Minibinder variants against a Pseudoalteromonas xiamenensis nuclear transport factor 2 family protein

The target was a nuclear transport factor 2 family protein from Pseudoalteromonas xiamenensis, possibly a single domain of it.

Target sequence: MDNRVAKFVENYNKLSKHELDRLNDMYHWNVRFQDPIHDIEGLDALRGYFSSLYQNLVHINFVVEHYFELEEFVFLYWTMNFRHQKLNGCKDILVSGHSHLVFEGEKVSYHRDYLDLGEMLYEHIPALGWVVKAIKKKASQ

Starting binder sequence: SPELAALEAEFERLEGELFALFDELDRLKADPNGTHEQRWDVIEQISDTIEQMMAVAIRIEALRQ

None of these binders was made or assayed, so all structures and binding effects are computed predictions.

The first swap, I43R in the binder's second helix, was predicted to be deleterious. Ile43 had rested against the target's Val102 and Tyr110. Arginine formed salt bridges with target Glu72 and Glu104 but left Tyr110, and binder Trp40 lost several contacts. The new ion pairs apparently did not repay the disturbed packing. The starting design remained the incumbent, the best design so far.

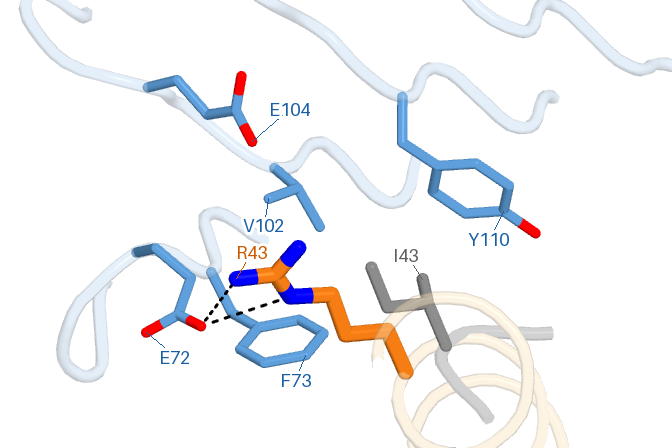
I43R near target Glu72, Val102, Glu104 and Tyr110, with the old side chain gray, the new one orange and target residues blue. Throughout, dashed lines are the polar contacts of just the one model drawn; the discussion ignores those that don't recur across predictions.

E37D, in the same helix, left predicted binding about the same and was not kept. Glu37 had no steady target contact. Aspartate sat near the like-charged target Glu41, with no evident penalty.

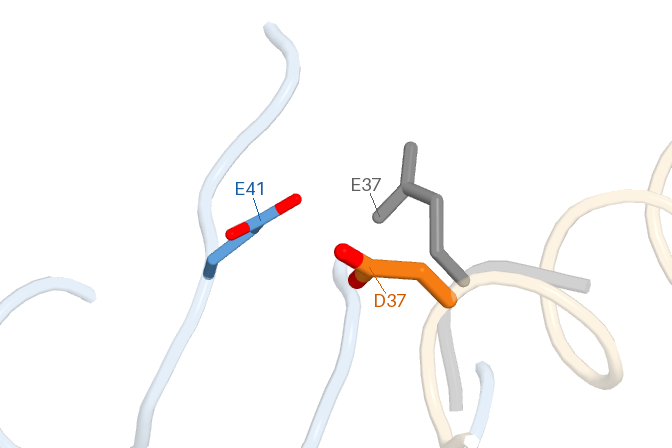
E37D beside target Glu41.

E44R was predicted to be neutral, so the incumbent stayed. Glu44 had made a salt bridge with target Arg32 and a hydrogen bond to Gln34, whereas arginine only grazed that region. Binder Glu37 paired with Arg32 instead, which may have cushioned the charge reversal.

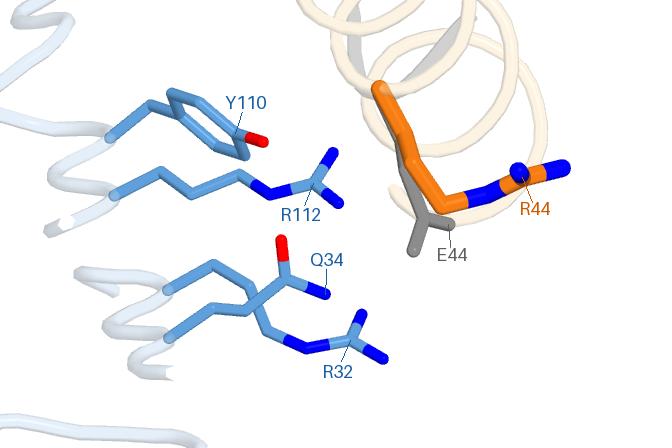
E44R with target Arg32, Gln34, Tyr110 and Arg112.

In the first helix, F11L made no real difference to predicted binding and was set aside. Phe11 had covered the target's Trp130 and Val131; the smaller leucine held only Trp130. A hydrophobic side chain without a ring seemed sufficient here.

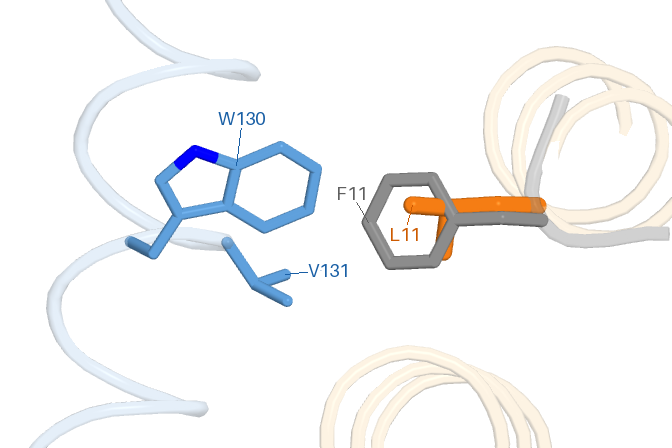
F11L against target Trp130 and Val131.

Predicted binding was essentially unchanged with F19Y, which was not retained. Phe19 had lain against target Lys138. Tyrosine kept that contact, reached Ala134 and Lys137, and hydrogen-bonded to the Ala134 backbone. A bond that competes with water often brings little net gain, which may have applied here.

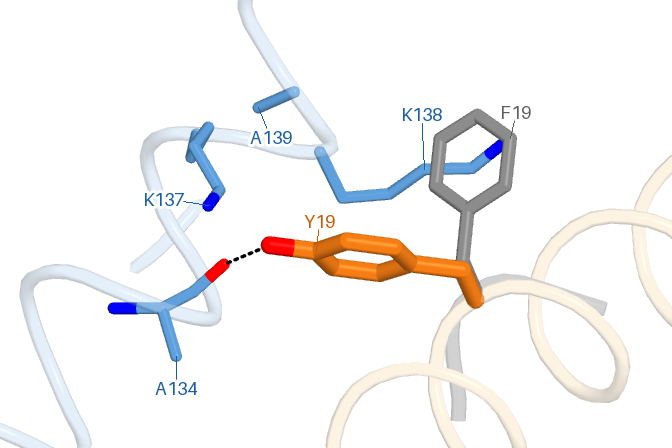
F19Y near target Ala134, Lys137 and Lys138.

With M54P, in the second helix, predicted binding was stronger, and this variant became the incumbent. Met54 had touched the target's His124, Ala127 and Leu128, and proline kept His124 and Leu128. Elsewhere, binder Phe19 gained target Ile135, Phe22 gained Glu71 and Ile43 gained Phe73, while some other contacts lapsed. Proline usually strains a helix, so a compact residue or small bend may have improved the fit, but the contacts did not settle the cause.

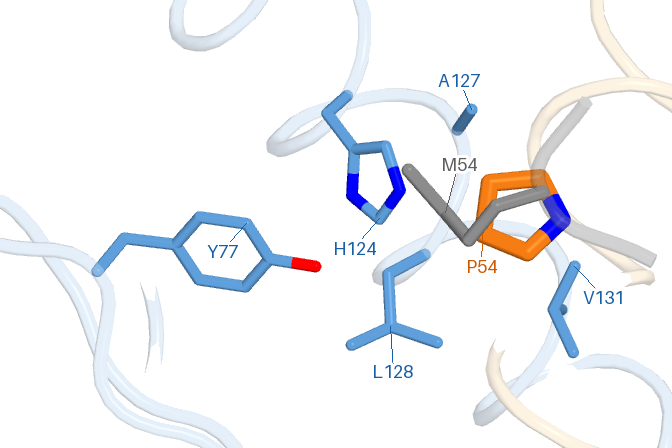
M54P with target His124, Ala127 and Leu128.

On this new background, E44H was predicted to be neutral and was dropped. Histidine gave up the salt bridge to target Arg32 but hydrogen-bonded to Gln34, Tyr110 and Arg112, a seemingly even trade.

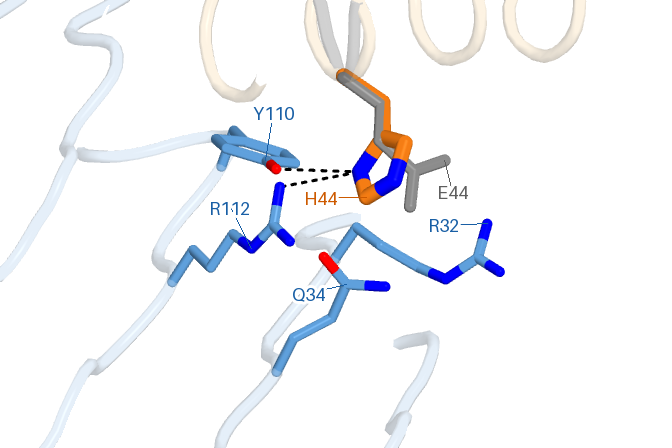
E44H among target Arg32, Gln34, Tyr110 and Arg112.

E44Y left predicted binding level with the incumbent's, and Glu44 stayed. Tyrosine replaced the salt bridge and hydrogen bond with packing against target Gln34 and Arg112. Since such different side chains were tolerated, the glutamate's pairing with Arg32 appeared dispensable.

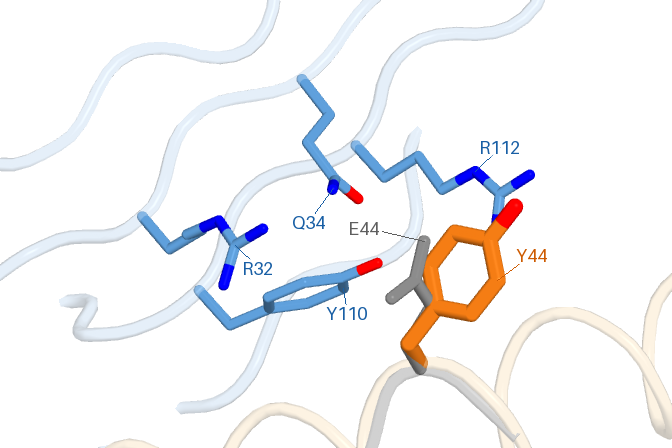
E44Y near target Arg32, Gln34 and Arg112.

The swap E51N had little effect on predicted binding and was not adopted. Glu51, in the second helix, had hydrogen-bonded to the target's His98 and His100. Asparagine kept the His98 bond and lay against His100 and Tyr114, suggesting that this polar site did not require a negative charge.

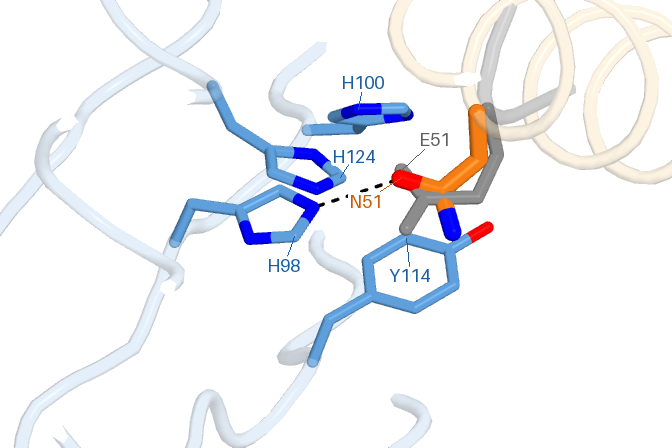
E51N with target His98, His100 and Tyr114.

Predicted binding was much weaker with S47N, which was rejected. Ser47, one helical turn from Glu51, had hydrogen-bonded to the target's His100, Arg112 and Tyr114. Asparagine retained only the His100 bond and pressed against Phe73 and His100. The site probably suited a small hydroxyl, with too little room for an amide to make the same bonds.

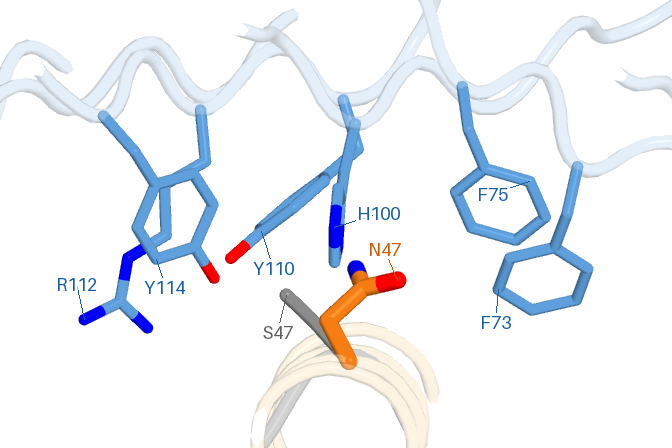
S47N among target Phe73, His100, Arg112 and Tyr114.

I50R was predicted to be strongly deleterious and was discarded. Ile50, on the same helical face, had nestled against target Phe75 and His100. The variant could not be placed reliably, so its contacts were unknown. A long, charged side chain would plausibly be costly to bury against these rings.

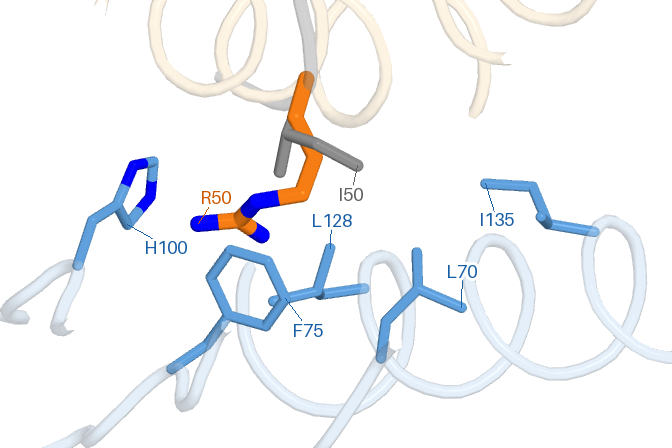
I50R laid onto the incumbent's pose, near target Phe75, His100 and Leu128.

For W40Q, predicted binding was far weaker, and the incumbent stood. Trp40, early in the second helix, had leaned on target Arg32. No dependable bound arrangement emerged for the variant. Glutamine's polar amide may have been a poor substitute for a nonpolar surface against the target's strands.

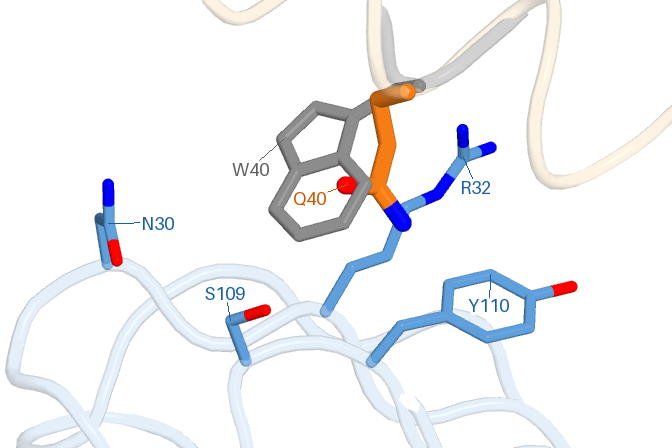
W40Q superimposed on the incumbent's pose, near target Asn30, Arg32 and Tyr110.

K29V made predicted binding much weaker and was not carried forward. Lys29, late in the first helix, had formed a salt bridge with Glu72 in a target loop. The variant's position on the target was uncertain. Losing a positive charge beside that acidic loop could explain the result, as could valine's poor fit in helices.

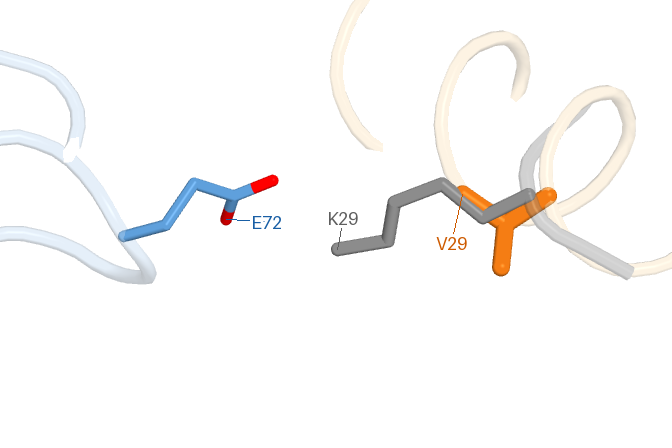
K29V placed on the incumbent's pose beside target Glu72.

E15I, also in the first helix, was predicted to be neutral and was left out. Glu15 had made a salt bridge with target Lys138, while isoleucine settled against Ile135 and Lys138. Nonpolar contact apparently compensated for the ion pair.

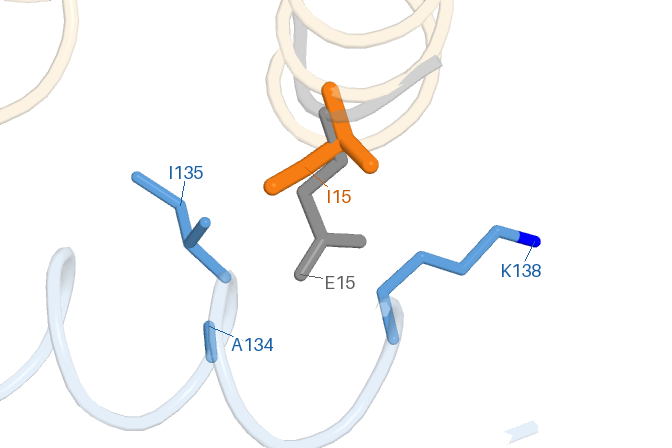
E15I with target Ile135 and Lys138.

The predicted effect of I43E was severely deleterious, so Ile43 remained. In the incumbent it sat against the target's Phe73 and Tyr110, and the variant yielded no trustworthy complex. With both charges disfavored here, this aromatic patch most likely needed a hydrophobic partner.

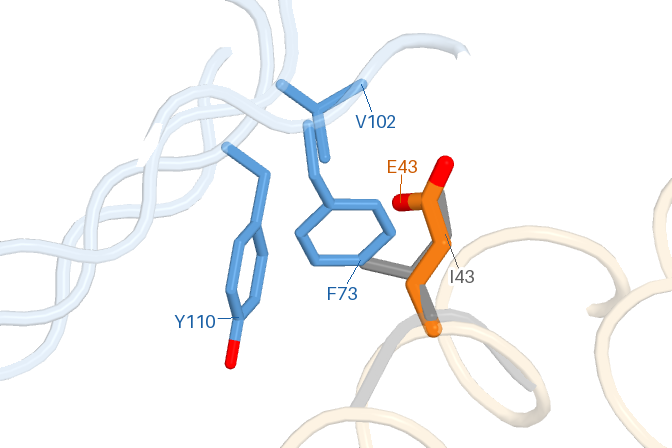
I43E overlaid on the incumbent's pose, near target Phe73, Val102 and Tyr110.

F19Y, now tried alongside Pro54, was predicted to be neutral and was not kept. Both rings lay along the target's Ile135, Lys138 and Ala139. Tyrosine added hydrogen bonds to the Ile135 and Ala139 backbone, but the shared ring seemed to matter more than the hydroxyl.

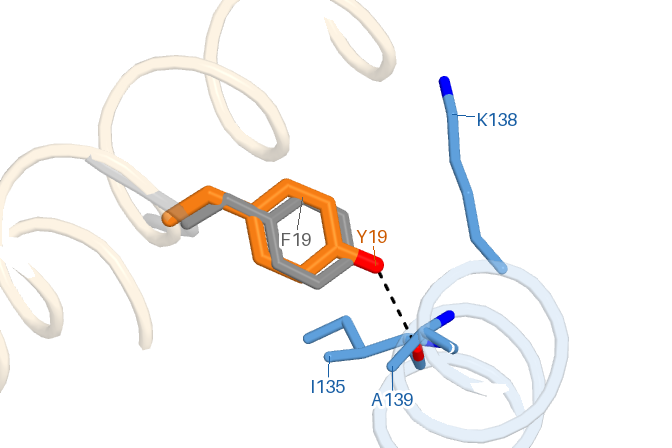
F19Y along target Ile135, Lys138 and Ala139.

L25R was predicted to be beneficial and joined M54P in a new incumbent. Leu25, in the first helix, had only brushed target Glu72. Arginine lay along that residue and formed salt bridges with both Glu71 and Glu72. Matching the loop's negative charge probably outweighed the losses elsewhere: binder Phe22 left target Glu71 and Phe73, and binder Ser47 lost its bond to Arg112.

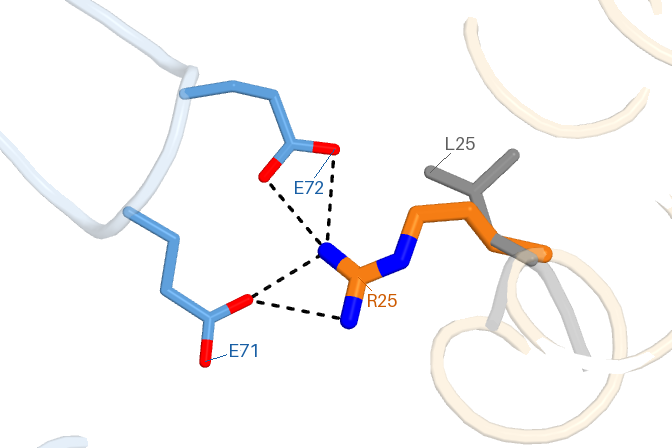
L25R beside target Glu71 and Glu72.

Predicted binding was stronger with W40M, which was carried forward. In the incumbent, Trp40 had spread over the target's Asn30, Val31, Arg32 and Glu41. Methionine kept Arg32 and engaged Tyr110 instead of the others. Taken with the glutamine result, this suggested that the site favored nonpolar character, and that a flexible chain fitted it better than a bulky ring.

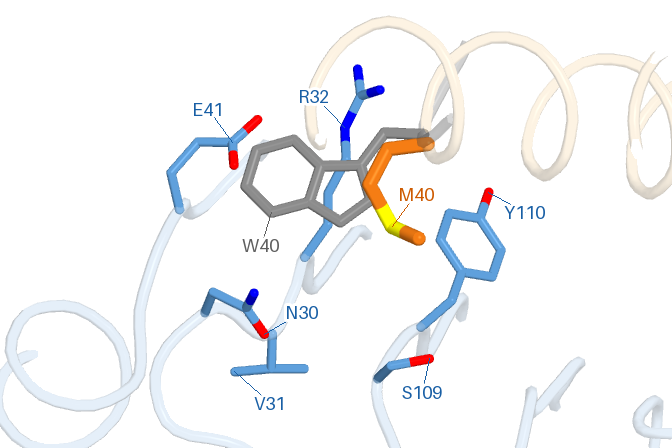
W40M with target Asn30, Val31, Arg32, Glu41 and Tyr110.

The best design overall was L25R/W40M/M54P. Its predicted binding was far stronger than that of the starting design, and its interface was modelled with confidence.

Final binder sequence: SPELAALEAEFERLEGELFALFDERDRLKADPNGTHEQRMDVIEQISDTIEQMPAVAIRIEALRQ

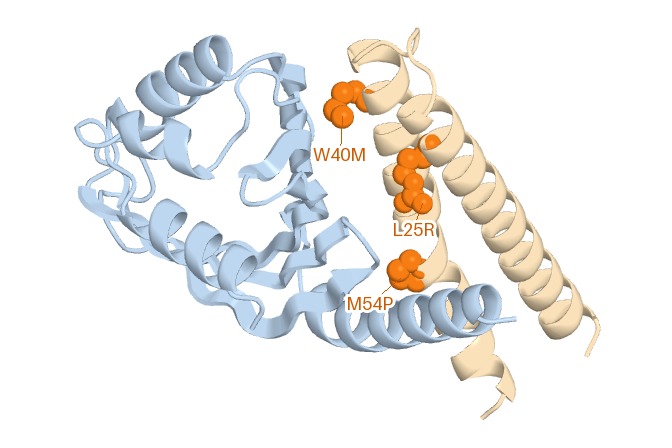
The final complex, with the target pale blue, the binder pale orange and the side chains that differ from the start as orange spheres.

The predictions favored a binder whose second helix met the target's strands with closely fitted side chains. Binder positions 43 and 50 called for hydrophobic residues such as isoleucine, facing target Phe73, Val102, Tyr110 and Phe75. Position 47 favored a small serine bonding to target His100 and Tyr114, and position 40 a flexible, nonpolar methionine against Arg32 and Tyr110. Proline was preferred to methionine at 54, beside target His124 and Leu128, for uncertain reasons. On the first helix, the predictions favored arginine at 25 and lysine at 29 near the target's Glu71 and Glu72, although Lys29 was no longer a steady contact in the final model.

Binder positions 11, 15, 19, 37, 44 and 51 tolerated the swaps tried, and extra hydrogen bonds at 19 or 44 brought no predicted gain. The changes to avoid, according to the predictions, were either charge at 43, arginine at 50, a larger amide at 47, glutamine at 40 and valine in place of Lys29.